Designing a nanobody against a DUF2947 family protein

The surface this nanobody covers is a patch of helices and loops where aromatic rings lie among charged, mostly acidic, side chains. It belongs to a DUF2947 family protein from Oceanospirillaceae, and the sequence shown may be one domain of it. All structures and binding effects here are model predictions, so experiments could show something different.

Target sequence: MSNYVPLSSFSKSWVFNRQDPFVSEEDKREIKWLSESKAADIWRDYISANHLHPELLKEEDWVVDTANEAGREAWEPRWESEEESLPDFVVEHLSHWGDDTKVFYCCSSDIVFETTWGVFKRTWKAFLFLDNGPVLVGRKKKQGVQFCTDGFARVLNRPV

Starting nanobody: QVQLQESGGGLVQAGGSLRLSCAASGNILSRYNSGWYRQAPGKEREFVASITVDDSIYYADSVKGRFTISRDNAKNTVYLQMNSLKPEDTAVYYCAVLRLGYTTAVSDVKYWGQGTQVTVSS

A model of the two together, with the target as the first chain:
């Protein structure tokens, strides 16, 4: 069984097919939608063993624990603007990630995308149409970012 | 900075037509669902019509068949064609964009326009 499902079968795959924000065909090929079982493994390992959606996270989950938040800033002004880059404070928090670092964009326990940090930096505006409190984490990395529905991005460190 | 500016309001006799336009700053209409709301004197603001970034369209029951929403992304403009106008359509009409993922409710509006008066006389 493949860990991946065709991106075109995702119900909101239209977010990657717009002229603005644009996602190249090359970058789109590097955006992988995970099978439900693999998504559940990633969610359990990186986000929560007990709660299945960002809105259900509780104080025992590391993502919502304020001790793990290193800062927060608005993401929406940059997303709305002509500036293509992620907010500077997000890039600074993730500055140790190389472009080939595998990243997981975690919308829920059954909806997770895998790509590279380089591709995510170019395509983040398309991903943020999936604005339900997703958490971005890197494979074998402690840093993360939650893009909250209130319009703030929280930069985070996972306890190891 | 997001700006929404309505135009095309005015006075019209019952049975007539008006076309409202809303010019939006930047690329905002390709990023957010957008629509039209209205507020009659002494009443709460209510949903009229919306169009999503992926081109789904919603109408309030009171305007179905009479009003048509459309969008021109190249002009960053959303339109409301209002036909067969009735006196009860008299209101200030507001262009709006909604929070991501939302389609109709007034409480889910992110940015409001200034409003344009539509008055339908008997």
């Amino acid at each position: 069984m493949s860990n991946y499902v065709p991106l075109s079968s995702f119900s909101k795959s239209w977010v990657f097919n717009r002229q603005d924000p644009f996602v190249s065909e090359e970058d789109k090929r590097e955006i992988k939608w995970l099978s439900e079982s693999k998504a559940a493994d990633i969610w359990r390992d990186y986000i929560s063993a007990n709660h299945l959606h960002p809105e259900l996270l509780k104080e025992e989950d590391w993502v919502v624990d304020t001790a793990n938040e290193a800062g927060r800033e608005a993401w929406e002004p940059r997303w709305e603007s002509e500036e293509e880059s992620l907010p500077d404070f997000v890039v600074e928090h993730l500055s140790h990630w190389g472009d080939d670092t595998k990243v997981f964009y975690c919308c829920s326990s059954d909806i997770v995308f895998e790509t590279t940090w380089g591709v995510f930096k170019r395509t983040w505006k398309a991903f943020l149409f999936l604005d339900n409190g997703p958490v971005l984490v890197g494979r074998k990395k402690k840093q993360g970012v939650q893009f909250c529905t209130d319009g703030f991005a929280r930069v985070l460190n996972r306890p190891v | 900075q997001v700006q929404l500016q309505e135009s095309g309001g005015g006075l019209v006799q019952a049975g007539g037509s008006l076309r409202l336009s809303c010019a939006a700053s930047g690329n905002i209409l390709s990023r957010y669902n957008s629509g039209w709301y209205r507020q009659a004197p002494g009443k709460e603001r209510e949903f009229v019509a919306s169009i999503t970034v992926d081109d789904s369209i919603y109408y309030a029951d009171s305007v179905k068949g009479r009003f048509t929403i459309s969008r021109d992304n190249a002009k960053n403009t959303v339109y409301l064609q209002m036909n067969s106008l009735k006196p009860e359509d008299t209101a200030v009409y507001y262009c709006a964009v909604l929070r991501l993922g939302y389609t109709t409710a007034v409480s889910d509006v992110k940015y409001w326009g200034q409003g344009t008066q539509v008055t339908v006389s008997s």

Numbering is sequential along each chain, with no antibody scheme. Substitutions are always in the binder, within its loops CDR1, CDR2 and CDR3. Each variant is built from and compared with the current lead, initially the starting nanobody.

1. Alanine goes in place of Ser30, which hydrogen-bonds to target Arg18 and Asp20, and phenylalanine in place of Tyr32, which rests on target Trp79 and hydrogen-bonds to Glu80. Is predicted binding weaker or stronger? Much weaker, and no reliable pose emerges. Each substitution removes a hydroxyl that bonds to an acid, so either could be responsible.

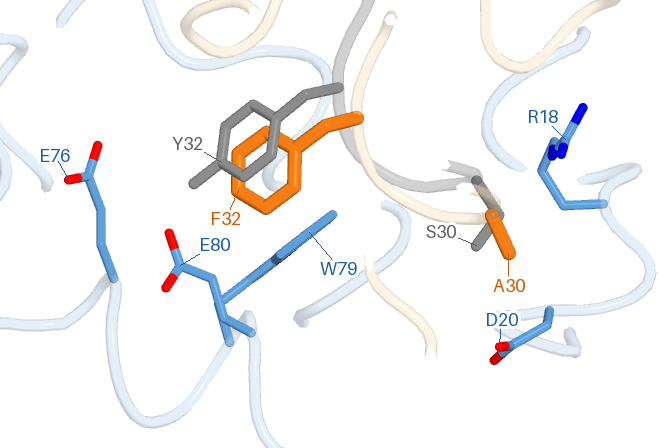
Phe32 and Ala30 with target Arg18, Asp20, Glu76, Trp79 and Glu80; in close-ups, old side chains are gray, new ones orange and target residues blue. Dashes in these pictures mark polar contacts in a single prediction; the description keeps to bonds found in a majority of the models.

2. This variant has arginine in place of Tyr32, the partner of target Trp79 and Glu80, plus glycine for Asp55 and serine for Ala105, which make no steady contact. Is it predicted to bind worse than the current lead? Yes, far worse, with no dependable placement. Losing Tyr32 is the likeliest cause, as only that residue consistently touches the target.

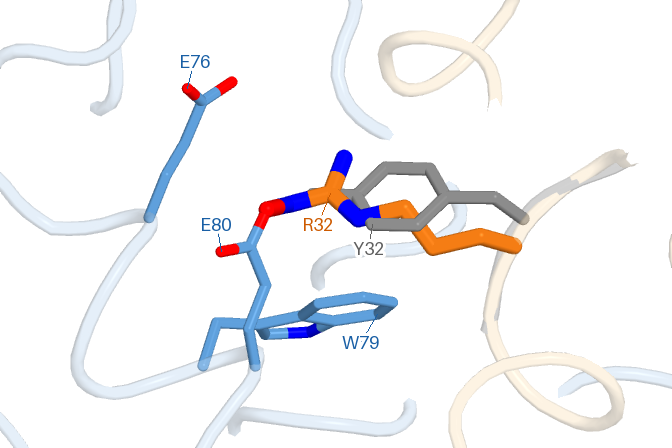
Arginine in place of Tyr32, with target Glu76, Trp79 and Glu80.

3. Arginine goes in place of both Tyr32 and Asn27, which lies against target Asp20. Alanine replaces Val53, which sits on target Trp14 and Phe129. Is the target expected to be bound less tightly? Yes, much less. The pose shifts, Arg27 forms salt bridges with target Asp20 and Glu82, Arg32 pairs with Glu76, and Ala53 keeps valine's partners. Position 32 loses target Glu80, suggesting that added charge pairs cannot make up for a disturbed fit.

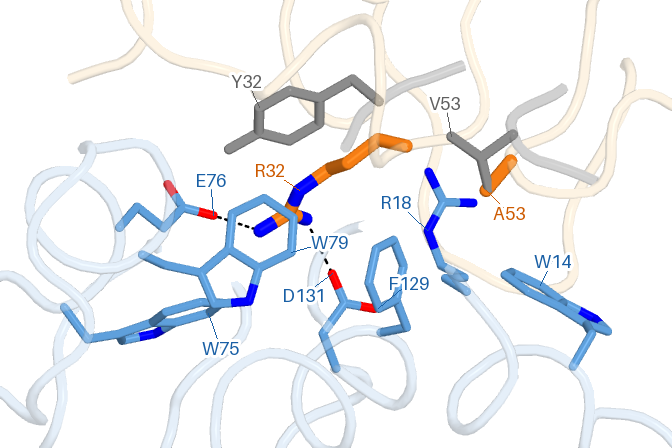
Arg32 and Ala53 with target Trp14, Arg18, Glu76, Trp79 and Phe129.

4. Arginine in place of Tyr32 now comes with serine in place of Tyr111. Both tyrosines lean on target Glu80 and hydrogen-bond to it. Does the model make this binder weaker or stronger? Far weaker, and it cannot place it with confidence. Stripping both rings from around that glutamate may remove an anchor.

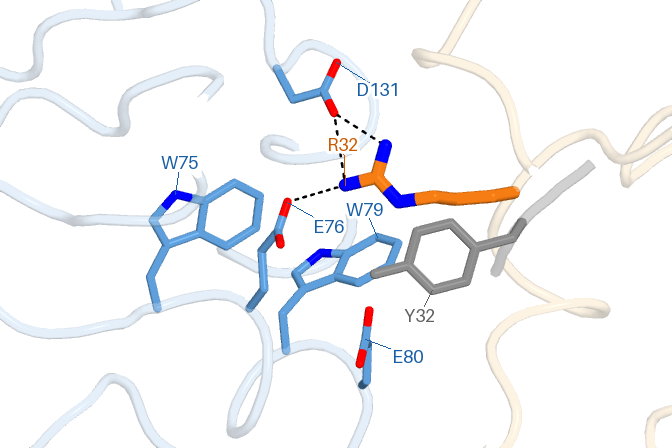
Arginine in place of Tyr32, with target Trp75, Glu76, Trp79, Glu80 and Asp131.

5. Tyrosine goes in place of Ser30, glutamine in place of Tyr32 and phenylalanine in place of Lys110. The old residues bond to target Arg18 and Asp20, Glu80, and Glu76, respectively. Is this variant a worse binder in the prediction? Yes, by a wide margin, and its pose is uncertain. Polar contacts across the patch are disturbed together, so blame cannot be assigned.

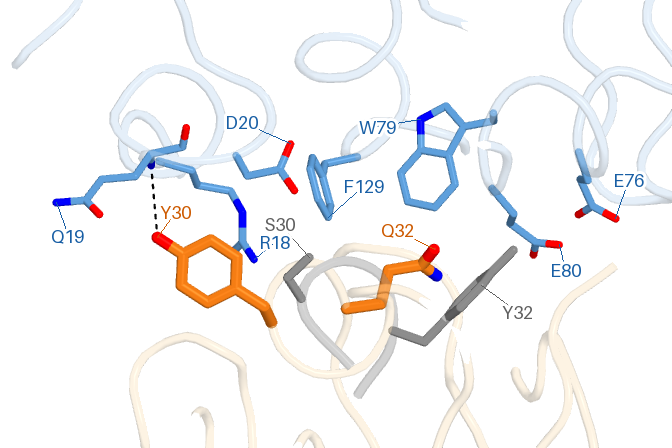
Tyr30 and Gln32 with target Arg18, Asp20, Glu76, Trp79 and Glu80.

6. Arginine goes in place of Leu100, which lies against target Trp79 and Asp131. Glutamate replaces Tyr102 and alanine replaces Ser107, neither a steady contact. Will the modelled hold on the target loosen? No, it tightens, and this variant becomes the current lead. Arg100 lies along target Trp75 and Trp79, forms salt bridges with Glu76 and Asp131, and hydrogen-bonds to the Thr149 backbone. Binder Tyr32 also gains a hydrogen bond to target Glu76. With the other new residues still out of contact, arginine probably drives the gain: it packs as leucine does while also complementing the acids.

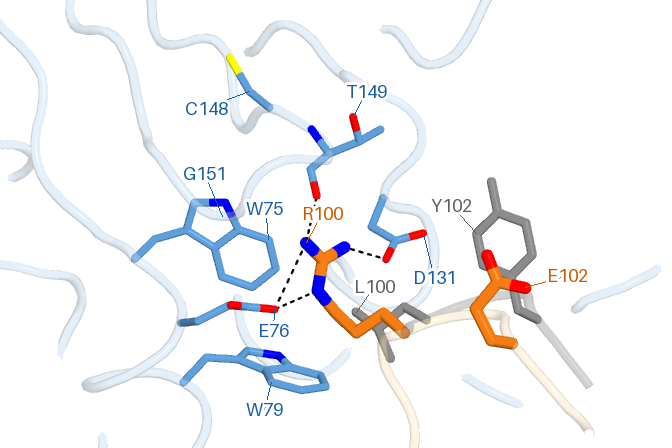
Arg100 and Glu102 with target Trp75, Glu76, Trp79, Asp131 and Thr149.

7. Proline goes in place of Val53 (on target Trp14 and Phe129), glycine in place of Asp54 (on Trp14) and methionine in place of Lys110 (paired with Glu76). Weaker or stronger, as computed? Weaker. Pro53 keeps valine's contacts, but Gly54 and Met110 only graze the old partners. Binder Arg99 picks up target Glu76, while Asn27 and Ser30 let go of target Asp20. The scattered losses seem to outweigh the gains.

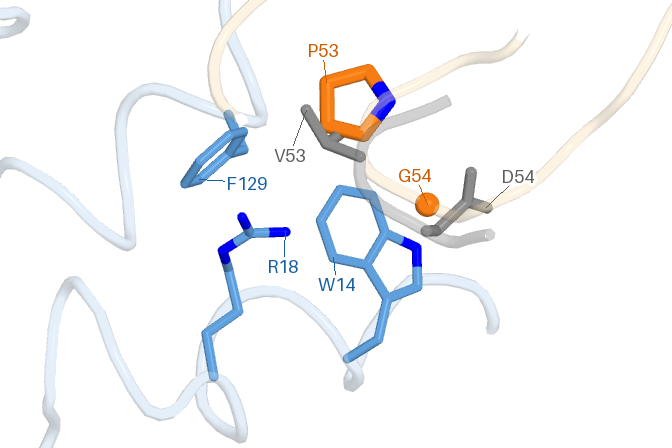
Pro53 and Gly54 with target Trp14, Arg18 and Phe129.

8. Alanine goes in place of Arg31, which pairs with target Asp20 and touches Pro21 and Trp79. Lysine replaces Tyr32, bonded to target Glu76 and Glu80, and arginine replaces Val53, on target Trp14 and Phe129. Is this variant expected to bind worse than the current lead? Yes, far worse, with no trustworthy pose. Packing against the target's rings probably suffers at several places at once.

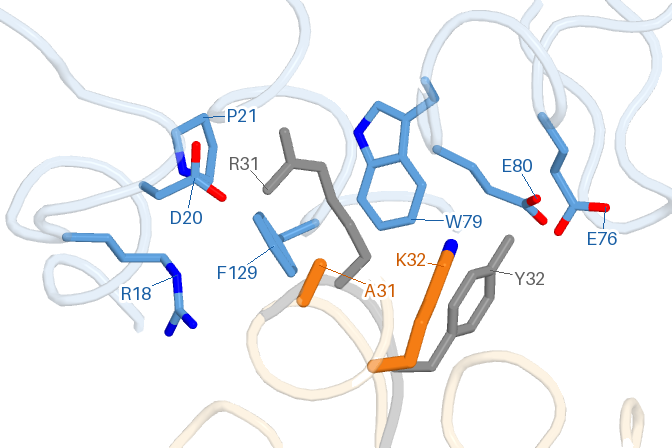
Ala31 and Lys32, overlaid on the earlier design's pose, with target Asp20, Pro21, Glu76, Trp79 and Glu80.

9. Tyrosine goes in place of Ile28, which touches target Glu80, and glycine in place of Ser30, bonded to target Arg18 and Asp20. Isoleucine replaces Arg100, the link between target Glu76 and Asp131. Is the target predicted to be held less tightly? Yes, less tightly. Tyr28 gains a hydrogen bond to target Glu80 as Tyr111 loses its own, and Gly30 keeps only the backbone bond to Arg18. Ile100 packs against target Trp79, Phe129 and Asp131 but cannot form salt bridges, a likely cost.

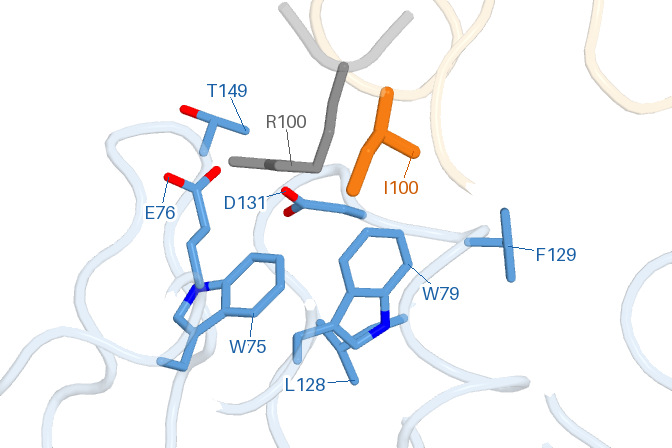
Isoleucine in place of Arg100, with target Trp75, Glu76, Trp79, Phe129 and Asp131.

10. Isoleucine in place of the salt-bridging Arg100 now accompanies histidine in place of Ile28, the neighbor of target Glu80. Weaker or stronger in the model? Much weaker. Ile100 sits as in variant 9, His28 only brushes the target's acids, and binder Asn27, Ser30 and Arg31 lose contacts with target Asp20 and Pro21. A loosened CDR1 may compound the loss of arginine.

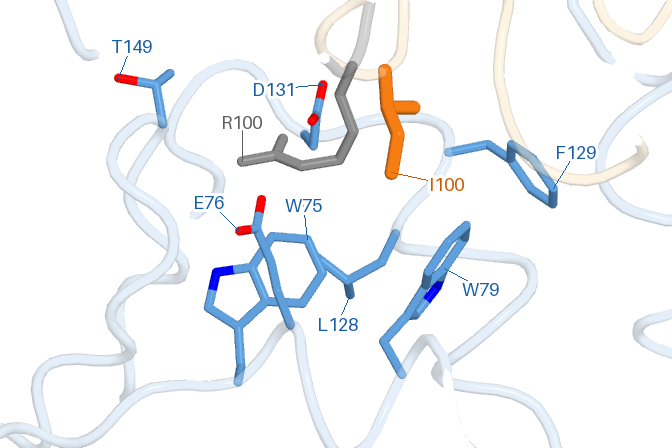
Isoleucine in place of Arg100, with target Glu76, Trp79, Phe129, Asp131 and Thr149.

11. Tyrosine goes in place of Arg31, which pairs with target Asp20 and touches Pro21 and Trp79, close to the like charge of Lys125. Phenylalanine replaces Leu29 and asparagine replaces Tyr58, neither in steady contact. Is predicted binding worse than for the current lead? No, it is better, and this variant takes over. Tyr31 hydrogen-bonds to target Asp20 and nestles among Pro21, Trp79, Lys125 and Phe129. Binder Asn27 gains a hydrogen bond to that aspartate, while Ser30 loses its own and Val53 loses its bond to target Arg18. Broader packing without charge repulsion plausibly explains the gain, though Tyr31 is not tested alone.

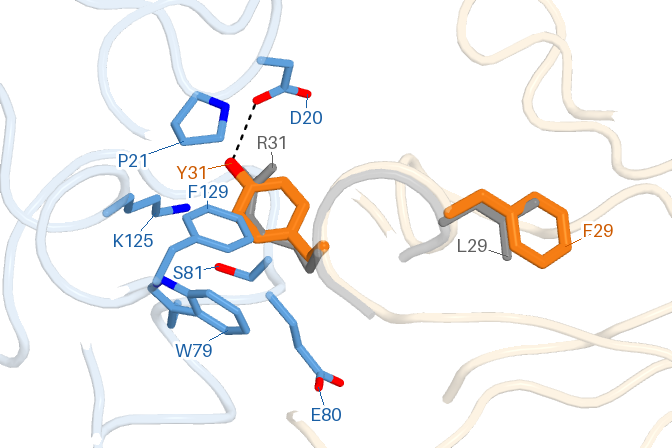
Tyr31 and Phe29 with target Asp20, Pro21, Trp79, Lys125 and Phe129.

12. Glutamine goes in place of Asn27, bonded to target Asp20, and of Arg100, paired with target Glu76 and Asp131. Tryptophan replaces Tyr32, bonded to target Glu76 and Glu80. Will the computed grip be less tight? Yes, far less. Gln27 moves to the backbone of target Ser81, and Trp32 keeps the hydrogen bond to Glu80 but not to Glu76. Gln100 merely touches target Phe129 and Asp131. New hydrogen bonds elsewhere apparently cannot offset the lost bonds to these acids.

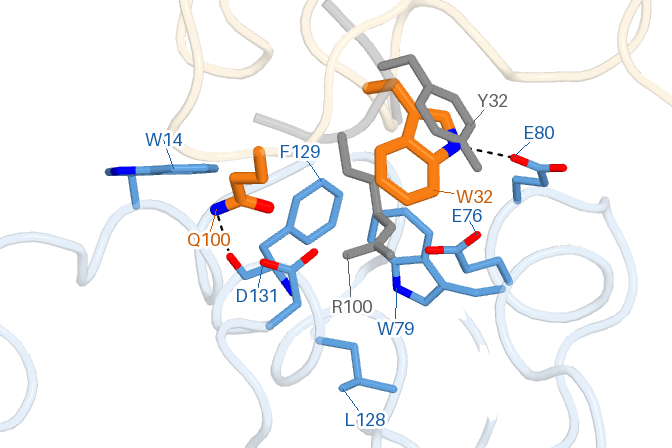
Gln100 and Trp32 with target Glu76, Trp79, Glu80, Phe129 and Asp131.

13. Alanine goes in place of both Gly26, which grazes target Glu82, and Glu102, which has no steady partner. Is the binder predicted to be weaker or stronger? Stronger, making it the current lead. Neither alanine makes steady contact, although binder Lys110 gains a salt bridge with target Glu80. The contacts explain little here; removing a negative charge from a binder facing an acidic patch may help.

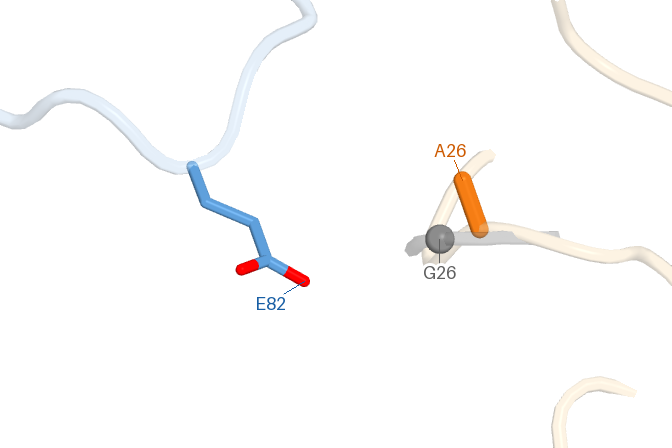
Alanine in place of Gly26, with target Glu82.

14. Valine goes in place of Ile28, on target Glu80, and serine in place of Arg100, which spans target Glu76 and Asp131. Does the model rate this a worse binder? Yes, much worse, and it settles on no convincing pose. Valine is a modest trim, so losing arginine's reach and charge is the likelier cause.

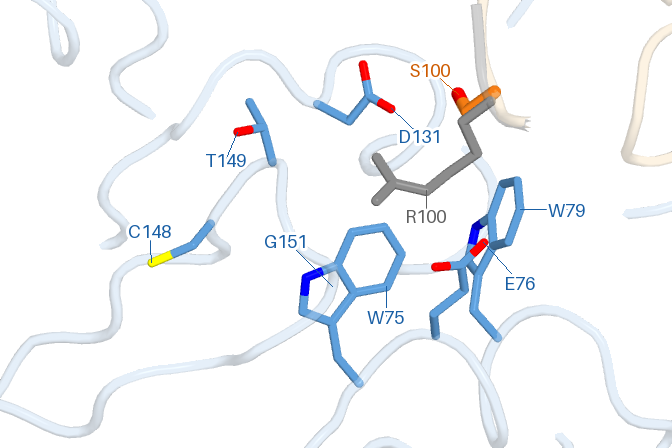
Serine in place of Arg100, overlaid on the earlier design's pose, with target Trp75, Glu76, Trp79 and Asp131.

15. Serine in place of the bridging Arg100 now comes with tryptophan in place of Tyr31, which bonds to target Asp20 and packs from Pro21 to Phe129. Is the target expected to be held less tightly? Yes, far less. Trp31 keeps the packing but not the hydrogen bond, and Ser100 reaches only target Asp131. Binder Asn27 and Lys110 also lose their bonds to target acids. Ring packing seems insufficient without these polar links.

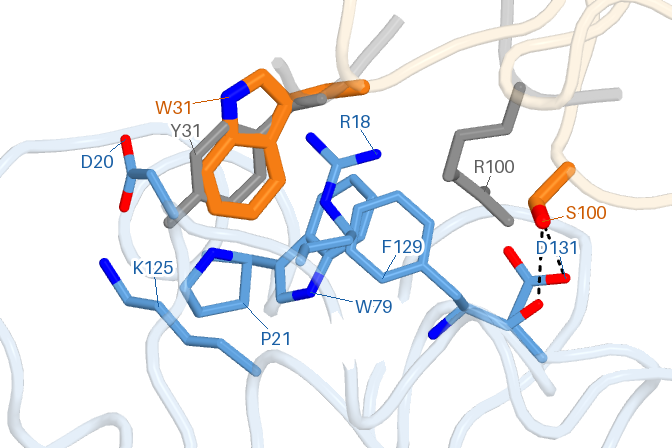
Trp31 and Ser100 with target Asp20, Pro21, Trp79, Lys125, Phe129 and Asp131.

16. Isoleucine goes in place of Val53 and glycine in place of Asp54, both resting on target Trp14, with valine in place of Arg100, the partner of target Glu76 and Asp131. Weaker or stronger, by prediction? Far weaker, with no reliable pose. Short, uncharged valine probably cannot do arginine's job, and the CDR2 substitutions may add to the loss.

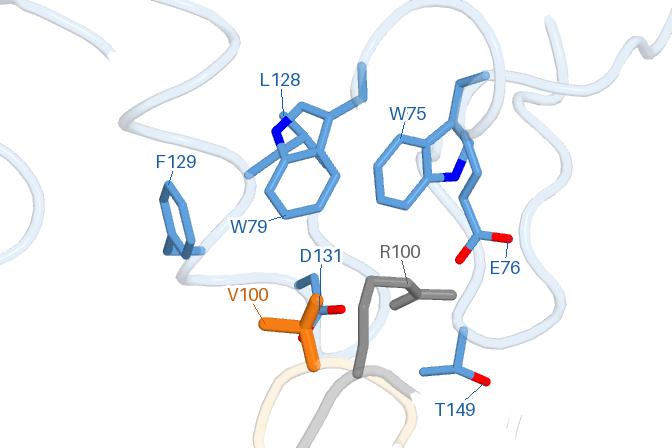
Valine in place of Arg100, with target Trp75, Glu76, Trp79, Phe129 and Asp131.

Variant 13 is the best design overall, with a confidently modelled interface and much better predicted binding than the start. It carries Ala26, Phe29, Tyr31, Asn58, Arg100, Ala102 and Ala107.

Final nanobody: QVQLQESGGGLVQAGGSLRLSCAASANIFSYYNSGWYRQAPGKEREFVASITVDDSINYADSVKGRFTISRDNAKNTVYLQMNSLKPEDTAVYYCAVLRRGATTAVADVKYWGQGTQVTVSS

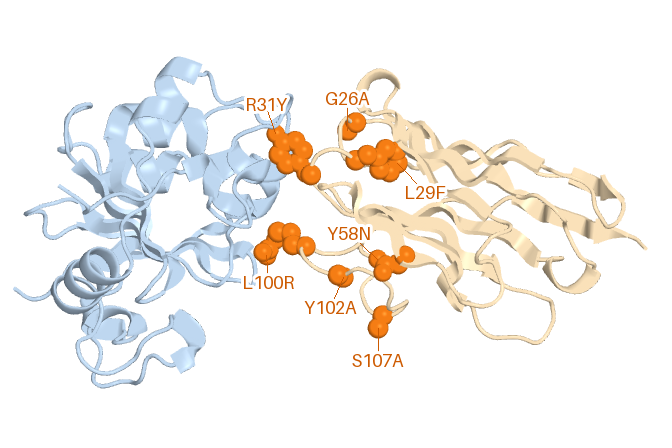
The whole final complex, with the target pale blue, the binder pale orange and side chains that differ from the start as orange spheres.

The predictions favor side chains that both pack against this target's rings and bond to its acids. Binder positions 31, 32 and 100 appear to carry the interface, all meeting target Trp79. Position 100 suits arginine, long and charged enough to link target Glu76 and Asp131. Position 31 suits tyrosine, bonding to target Asp20 without putting a positive charge beside Lys125. Position 32 suits the original tyrosine, bonding to target Glu76 and Glu80.

Around this core, the predictions favor keeping Val53 and Asp54 against target Trp14, Asn27 and Ser30 at target Asp20 and Arg18, and Ile28, Lys110 and Tyr111 around target Glu80. They argue against replacing Tyr32, putting a neutral residue at position 100, or adding arginines simply because the patch is acidic. Every variant combines substitutions, so each preference is an inference from the overall pattern.